# Mutations in a minibinder against a putative pterin-4-alpha-carbinolamine dehydratase

The target is the putative pterin-4-alpha-carbinolamine dehydratase of *Streptomyces coelicolor*.

Target sequence: MPAEPLSPQEVEERLATLPGWSLDAGRLTRSYRLGSHFAAAAMVVHVAQVQEELDHHSDLTLGYHTVALAVHTHSAGGAVTEKDVELARRVEDLAAGHGAH

Starting binder sequence: SNEEWKREFLEQYEPTMPFVEETADSLIEKGVDGGRFEGKADAFFDAGEEELENADPEAAAEVRDHYEEKKRKFRVVRRRLRRHRRRLRRARR

Backbone model:
Amino acid sequence: MPAEPLSPQEVEERLATLPGWSLDAGRLTRSYRLGSHFAAAAMVVHVAQVQEELDHHSDLTLGYHTVALAVHTHSAGGAVTEKDVELARRVEDLAAGHGAH
Amino acid sequence: SNEEWKREFLEQYEPTMPFVEETADSLIEKGVDGGRFEGKADAFFDAGEEELENADPEAAAEVRDHYEEKKRKFRVVRRRLRRHRRRLRRARR
């Protein structure tokens, strides 16, 4: 069953529970800073596992000292859905263990 | 310091390599492709190699055998994932 788009109000409610995440160009975005390229690459591996577990693959970018996400749901016309929110929560939960900010 | 650098370098492998192995096992068991995950694991080992190349040569030499052991284990995992994906593609025809 395709995920349902969240209304702007629903997105704002979810963002209130995700400090550090923003709505930018219709996508949920977050950029984490890490202490080294190797640490950033390690975090990317763990985030990639979460994406596989949830079967939800949005933009995940490894920078030299950053890990950036821009999440939305292609099957919902590019809208933000509960799948995007769930991915964001899972990433936020693991980020501290990598020393990400 | 070189001791702090070595500790931090090795610390990336303690949780990450077993995690890669467990994730691959899970993906295979569940019949999930895993190609995107493999790509990110490739990037992790590439970043480790770059870190070694840029580090103090004496410090890098002290951890090189450990890194190569983990890289060897990853090559086994990568072969398992690739074989798995071929089986999935055949099953979907």
């Amino acid at each position: 069953m395709p995920a349902e788009p969240l209304s702007p109000q629903e997105v704002e409610e979810r963002l209130a529970t995700l400090p550090g995440w923003s709505l930018d160009a219709g996508r949920l975005t977050r950029s984490y800073r890490l202490g080294s390229h190797f640490a950033a690459a390690a975090m990317v591996v763990h985030v990639a596992q979460v994406q596989e577990e949830l079967d939800h693959h949005s933009d995940l970018t490894l920078g030299y000292h950053t890990v950036a996400l821009a999440v939305h749901t292609h099957s919902a016309g590019g809208a933000v859905t509960e799948k995007d929110v769930e991915l964001a929560r899972r990433v936020e939960d693991l980020a501290a263990g990598h020393g990400a900010h | 310091s070189n001791e702090e650098w070595k500790r931090e370098f090795l610390e990336q492998y303690e949780p990450t390599m077993p995690f890669v192995e467990e994730t691959a096992d899970s993906l295979i068991e569940k019949g999930v492709d895993g190609g995107r995950f493999e790509g990110k694991a490739d990037a992790f080992f590439d970043a480790g190699e770059e870190e070694l190349e840029n580090a103090d040569p004496e410090a890098a030499a002290e951890v090189r055998d450990h890194y190569e052991e983990k890289k060897r284990k990853f090559r086994v995992v990568r072969r398992r994932l690739r074989r798995h994906r071929r089986r999935l593609r055949r099953a979907r025809r």

All structures and effects on binding described here are computed predictions, not measurements.

## p.Ser26Arg

The p.Ser26Arg mutant should bind less tightly than the starting design, which remains the best design so far. Ser26, in the binder's first helix, has no consistent contact with the target, and arginine only grazes target Gln49. Elsewhere, binder Glu51 meets target Phe38, while binder Phe37 leaves target Glu52. The long, charged side chain seems to offer little in return for that rearrangement.

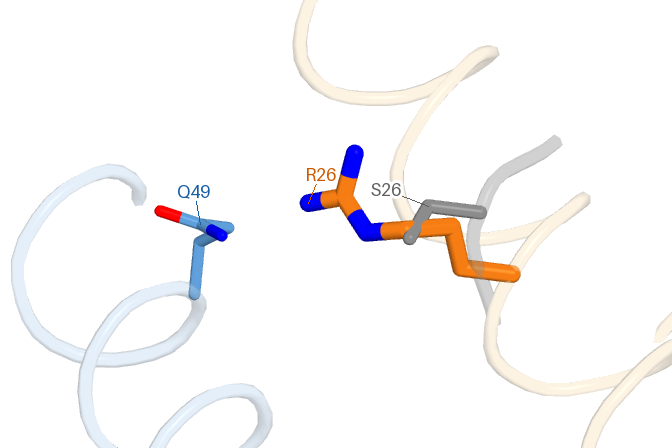
The p.Ser26Arg site, with the old side chain in gray, the new one in orange and target Gln49 in blue. Dashes in these pictures mark polar contacts in a single prediction; the description keeps to bonds found in a majority of the models.

## p.Leu27Tyr

The predicted effect of p.Leu27Tyr is weaker binding, so leucine stays. This first-helix residue rests against target Glu52, and tyrosine keeps that contact while adding a hydrogen bond. However, binder Gln12 and Thr23 change partners, and binder Arg36 loses target His57. Accommodating the large ring may cost more than the hydrogen bond returns.

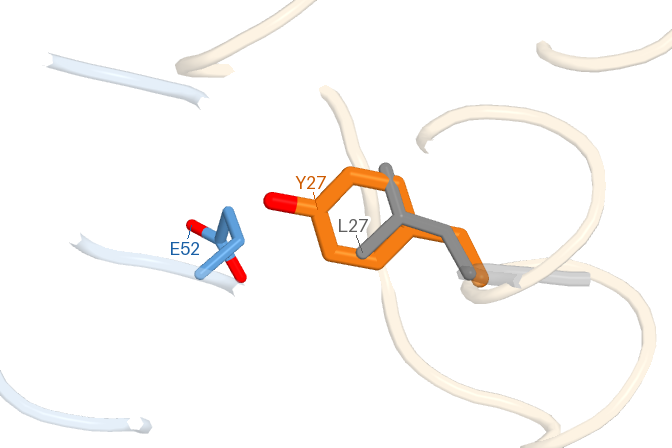
The p.Leu27Tyr site beside target Glu52, with the old binder overlaid on the new pose.

## p.Arg36Ala

The p.Arg36Ala mutant is predicted to bind far worse and is set aside. Arg36, in the binder's second helix, lies against target His57, whereas alanine finds no lasting partner. Binder Thr23 and Phe37 also lose target Gln49. The size of the setback suggests that arginine's long side chain helps seat the surrounding interface as well as making its own contact.

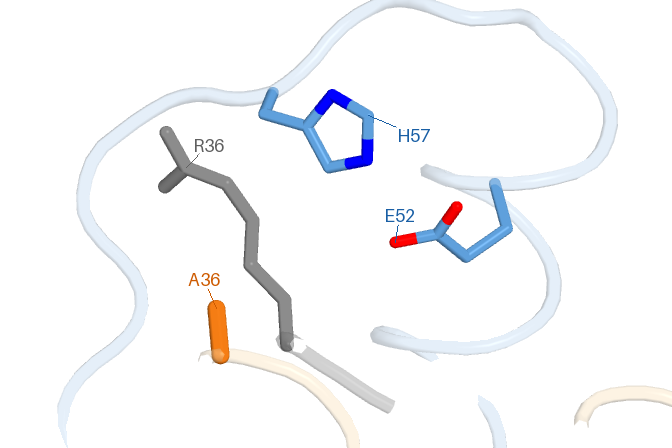
The p.Arg36Ala site with target Glu52 and His57.

## p.Val20Ile, p.Leu27Ile and p.Val32Arg

Together, p.Val20Ile, p.Leu27Ile and p.Val32Arg are expected to help binding, and this mutant becomes the best design so far. In the binder's first helix, Ile20 settles against target Val45, which the shorter valine only brushes, while Ile27 touches target Glu52 more lightly than leucine does. In a binder loop, Arg32 replaces valine's marginal contact with salt bridges to target Glu52 and Asp55.

Fuller hydrophobic packing and a positive charge beside acidic residues are both plausible benefits. Because the mutations arrive together, none can take the credit alone.

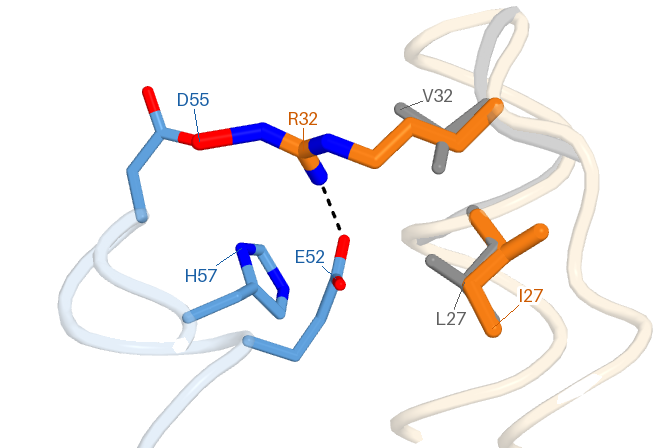
The p.Val32Arg and p.Leu27Ile sites with target Glu52, Asp55 and His57, the old binder overlaid on the new pose.

## p.Arg32His

With p.Arg32His, predicted binding is essentially unchanged from the best design so far, and arginine is retained. The loop residue exchanges its salt bridges to target Glu52 and Asp55 for a hydrogen bond to Glu52. Binder Lys40 also gains a hydrogen bond to the backbone of target Leu60. Histidine is mostly uncharged at neutral pH, so these polar contacts may be standing in for the charge pairing.

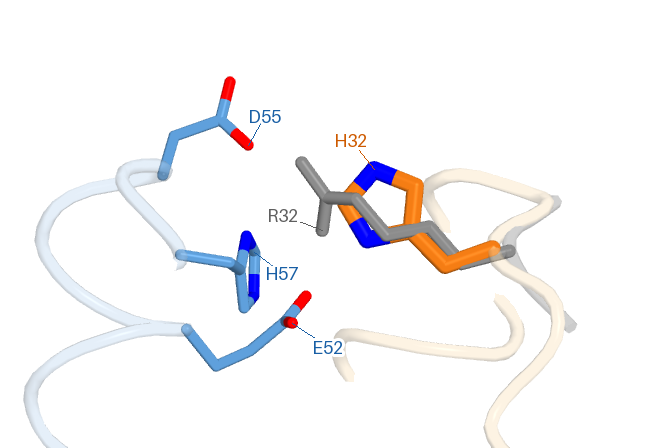
The p.Arg32His site with target Glu52, Asp55 and His57.

## p.Gln12Phe, p.Tyr13Trp and p.Lys40Asn

For p.Gln12Phe, p.Tyr13Trp and p.Lys40Asn combined, computed affinity goes down, and none is kept. The larger first-helix side chains find no new partners: binder position 12 still meets target Phe38, Ala39 and Ala42, and position 13 still meets Phe38. In the second helix, binder Asn40 keeps lysine's contact with target Val44 but loses Leu60. Binder Glu50 also stops packing against target Tyr64. Added bulk, lost reach or both could be responsible.

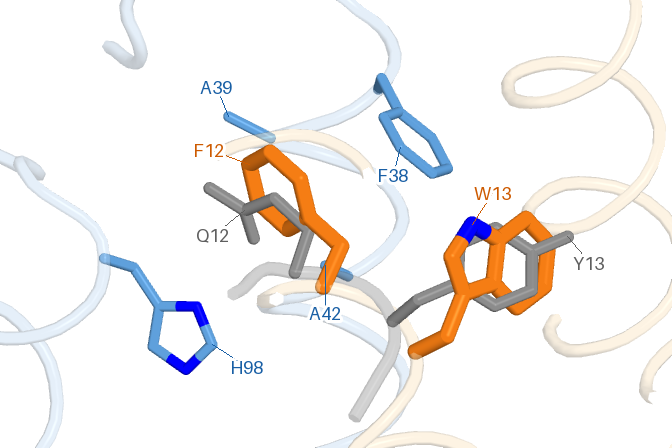
The p.Gln12Phe and p.Tyr13Trp sites with target Phe38, Ala39, Ala42 and His98.

## p.Glu50Val

The p.Glu50Val mutant should bind less tightly than the best design so far, so glutamate stays. Glu50, in the binder's second helix, both lies against target Tyr64 and hydrogen-bonds to it. Valine is shorter, has no polar group on its side chain and scarcely reaches the tyrosine. That loss probably outweighs the contacts gained by binder Thr23 and Phe37.

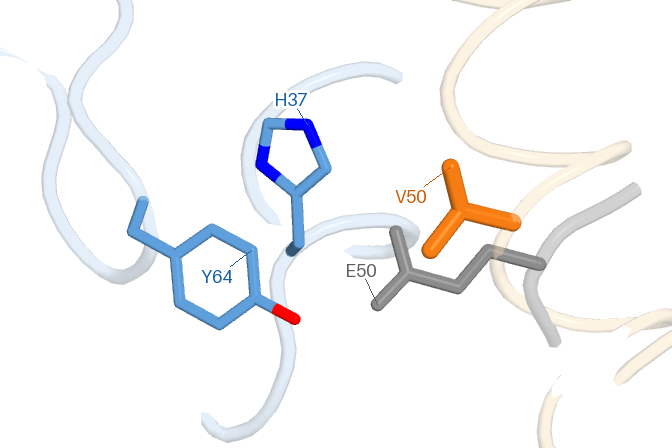
The p.Glu50Val site with target His37 and Tyr64.

## p.Phe19Ile

The expected effect of p.Phe19Ile is slightly stronger binding, making this the best design so far. Either side chain, projecting from the first helix, sits against target His46 and Gln49. Elsewhere, binder Lys40 gains target Ala48, and binder Arg32 loses its salt bridge to target Glu52. A smaller residue may fit a little more easily, but the contacts do not clearly explain the gain.

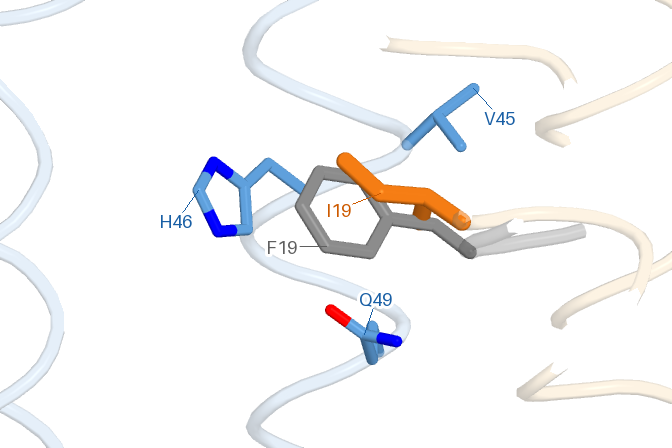
The p.Phe19Ile site with target Val45, His46 and Gln49.

## p.Thr23His

The p.Thr23His mutant is modelled as binding worse and is not carried forward. Thr23, in the binder's first helix, hydrogen-bonds to target Gln49 and touches both Gln49 and Glu52. Histidine keeps these interactions, adding contact with target Ala48 and a backbone hydrogen bond to Gln49.

The neighbours fare unevenly. Binder Gln12, Glu22 and Ser26 gain contacts, but Ile27 leaves target Glu52, and binder Arg32 loses its hydrogen bond to that residue's backbone and its packing against target Asp55. The ring may be displacing interactions more useful than those it brings.

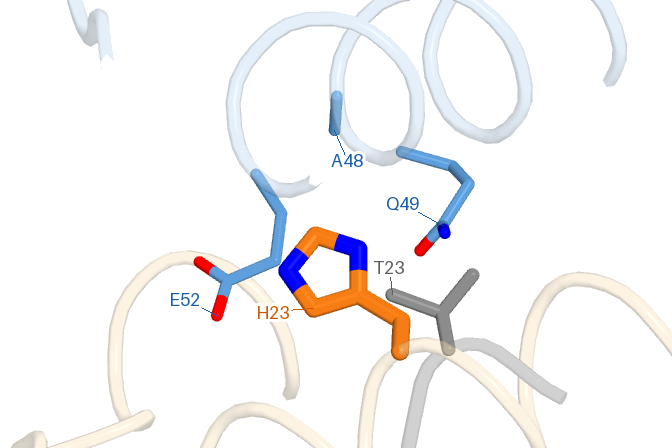
The p.Thr23His site with target Ala48, Gln49 and Glu52.

## p.Ile19His

The p.Ile19His mutation seems not to matter for predicted binding, so isoleucine remains. Histidine occupies the same place against target His46 and Gln49, polar residues that can reasonably accept a polar neighbour. Around target Glu52, binder Ser26 gains a hydrogen bond and Lys30 a salt bridge, while Ile27 loses contact. The gains and losses apparently balance.

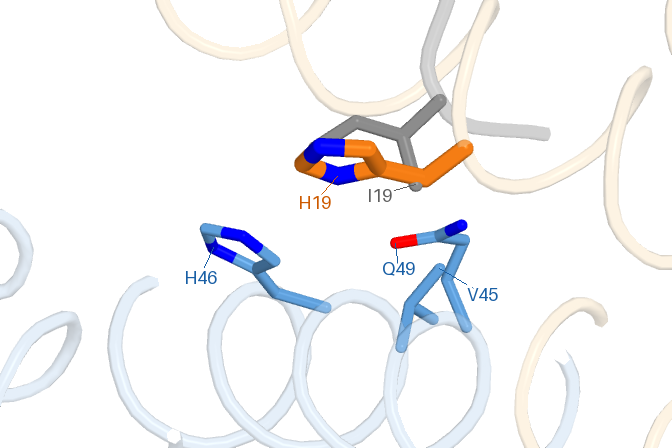
The p.Ile19His site with target Val45, His46 and Gln49.

## p.Lys40Leu, p.Ala43Leu and p.Ala47Ile

With p.Lys40Leu, p.Ala43Leu and p.Ala47Ile, predicted binding is level with the best design so far, and the set is not adopted. All lie in the second helix. Binder Leu40 keeps target Val44 but gives up Ala48 and Leu60. Binder Leu43 makes firmer contact with target Leu62, and binder Ile47 adds target Ala41 to His37 and Phe38. Meanwhile, binder Glu50 loses its hold on target Tyr64, which may offset any benefit of the extra hydrophobic surface.

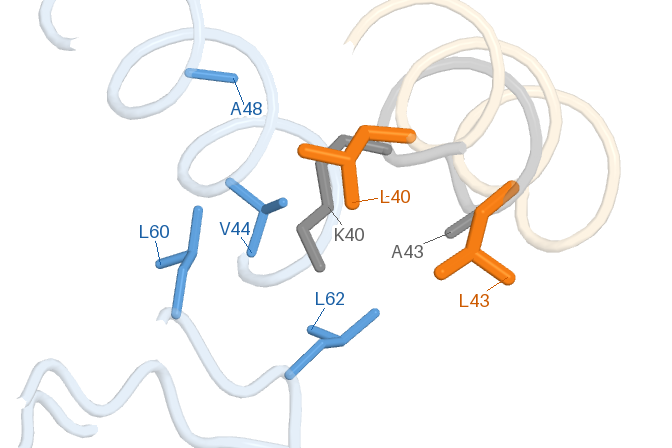
The p.Lys40Leu and p.Ala43Leu sites with target Val44, Ala48, Leu60 and Leu62.

## p.Arg32Lys

For p.Arg32Lys, computed affinity holds steady, and the loop keeps its arginine. Lysine preserves the salt bridge to target Asp55, though it lacks arginine's packing there and its hydrogen bond to the backbone of target Glu52. Taken with the histidine mutant, this suggests that several hydrogen-bond donors can serve this acidic patch.

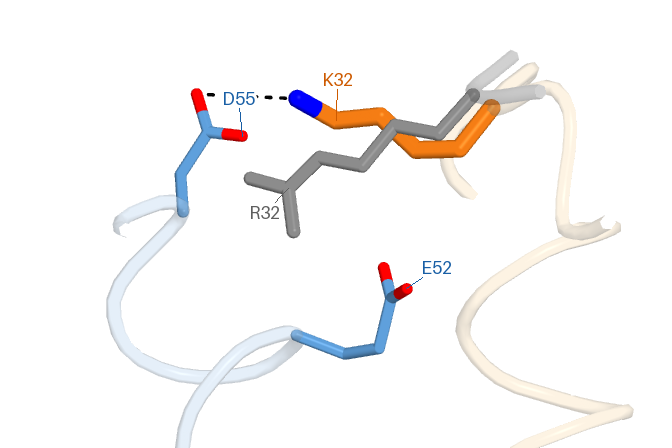
The p.Arg32Lys site with target Glu52 and Asp55.

## p.Gln12Glu

The p.Gln12Glu mutant should bind about as well as the best design so far, which keeps glutamine. This first-helix position stays against target Phe38 and trades target Ala39 for Ala42, while binder Arg36 gains a hydrogen bond to the backbone of target His57. Glutamine and glutamate have nearly the same shape, which may matter more here than charge.

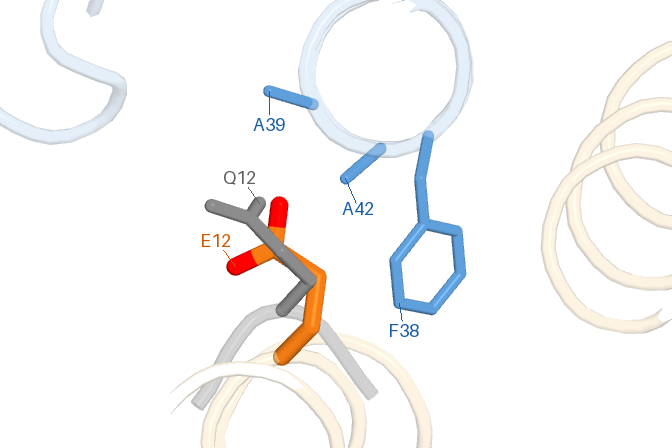
The p.Gln12Glu site with target Phe38, Ala39 and Ala42.

## p.Gly48Leu

The predicted effect of p.Gly48Leu is neither stronger nor weaker binding, so glycine stays. In the second helix, glycine hardly reaches target Phe38, whereas leucine presses against its ring. Binder Ala47 loses that same ring, so the mutation appears to exchange one hydrophobic contact for another.

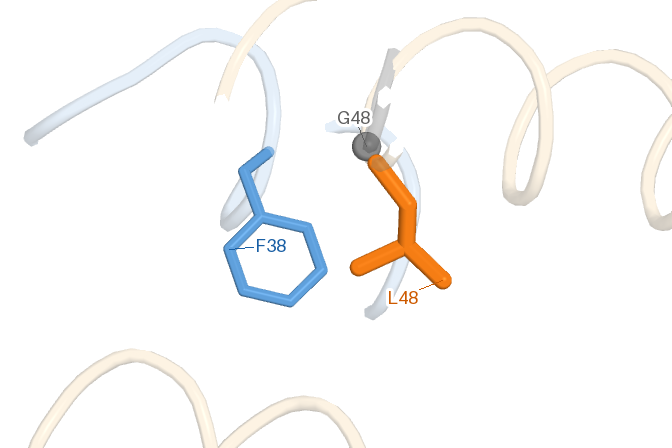
The p.Gly48Leu site with target Phe38.

## p.Phe9Lys, p.Tyr13Phe and p.Ile27His

The mutant carrying p.Phe9Lys, p.Tyr13Phe and p.Ile27His is expected to bind about equally well and is not adopted. These first-helix positions keep their partners: target Phe38 for positions 9 and 13, and target Glu52 for position 27. Lysine's hydrocarbon stem may replace some of the packing a ring supplies. Binder Glu22 and Ser26 gain hydrogen bonds while Arg32 loses one, so opposing effects could be hidden in the result.

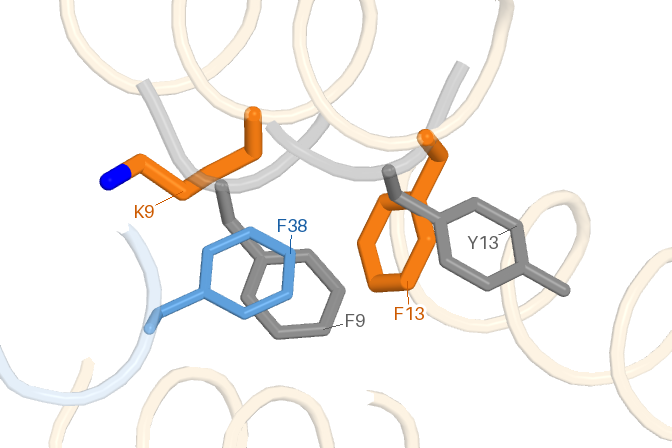
The p.Phe9Lys and p.Tyr13Phe sites with target Phe38.

## p.Tyr13Leu

The p.Tyr13Leu mutation is predicted to help binding and joins the best design so far. From the first helix, tyrosine lies against target Phe38, while leucine only skims it. Farther away, binder Arg32 regains its salt bridge to target Glu52. Leucine is smaller and favors helices, so it may let the binder settle more comfortably, although the local contacts alone do not explain the improvement.

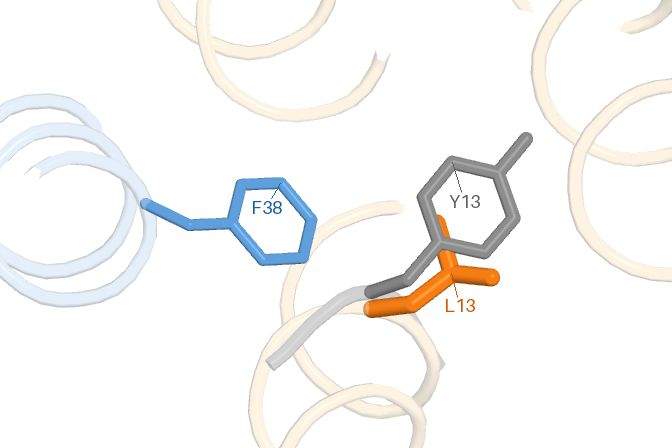
The p.Tyr13Leu site with target Phe38.

## p.His66Arg

With p.His66Arg, modelled binding is much the same as for the best design so far, and histidine is retained. Neither side chain at this third-helix position makes sustained contact with the target, which fits the lack of effect. At target Gln49, binder Glu22 gains a hydrogen bond and binder Thr23 loses its packing.

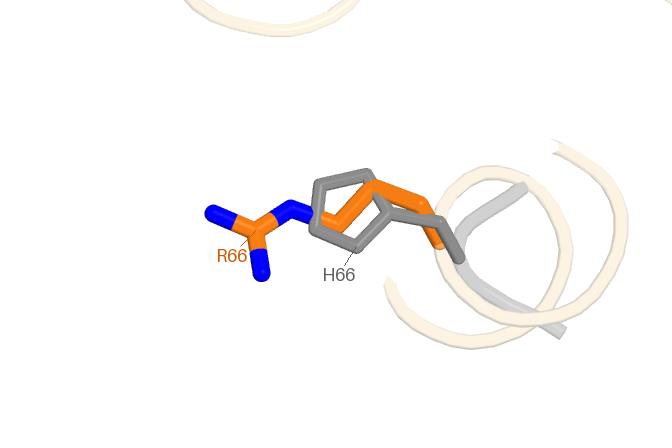
The p.His66Arg site, with no target residue near enough to be drawn.

## The best design overall and what the target favors

The best design carries p.Tyr13Leu, p.Phe19Ile, p.Val20Ile, p.Leu27Ile and p.Val32Arg. It is predicted to bind far better than the starting design, and its interface is modelled with confidence.

Final binder sequence: SNEEWKREFLEQLEPTMPIIEETADSIIEKGRDGGRFEGKADAFFDAGEEELENADPEAAAEVRDHYEEKKRKFRVVRRRLRRHRRRLRRARR

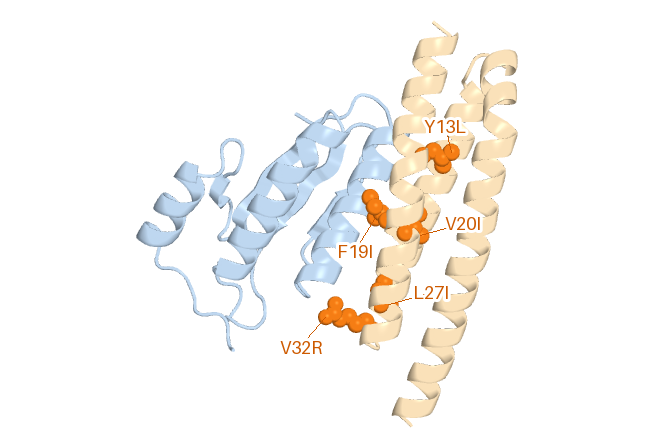
The whole final complex, with the target in pale blue, the binder in pale orange and side chains that differ from the start as orange spheres.

The predictions favor a largely hydrophobic binder face over the target helix bearing Phe38, Ala41, Ala42, Val45 and Ala48. Binder Phe9, Ile19, Ile20, Phe37, Phe44 and Ala47 supply much of it, with Lys40 reaching target Val44 and Leu60. The roles of binder Phe37 and Phe44 rest on contacts alone, since neither is mutated. Moderate size seems to suit the first helix: leucine outperforms tyrosine at position 13, and at position 19 isoleucine edges out phenylalanine, with histidine about equal to isoleucine.

Around this face, the predictions favor polar side chains with enough reach. Binder Arg36 meets target His57, and binder Glu50 hydrogen-bonds to target Tyr64. Binder position 32 faces target Glu52 and Asp55, where arginine, lysine and histidine perform similarly.

The changes to avoid in the binder are shortening Arg36 to alanine above all, replacing Glu50 with valine, and introducing the bulkier His23, Arg26 or Tyr27 beside target Gln49 and Glu52. Extra contacts at a mutated residue often fail to improve predicted binding, so each is best weighed against what its neighbours lose.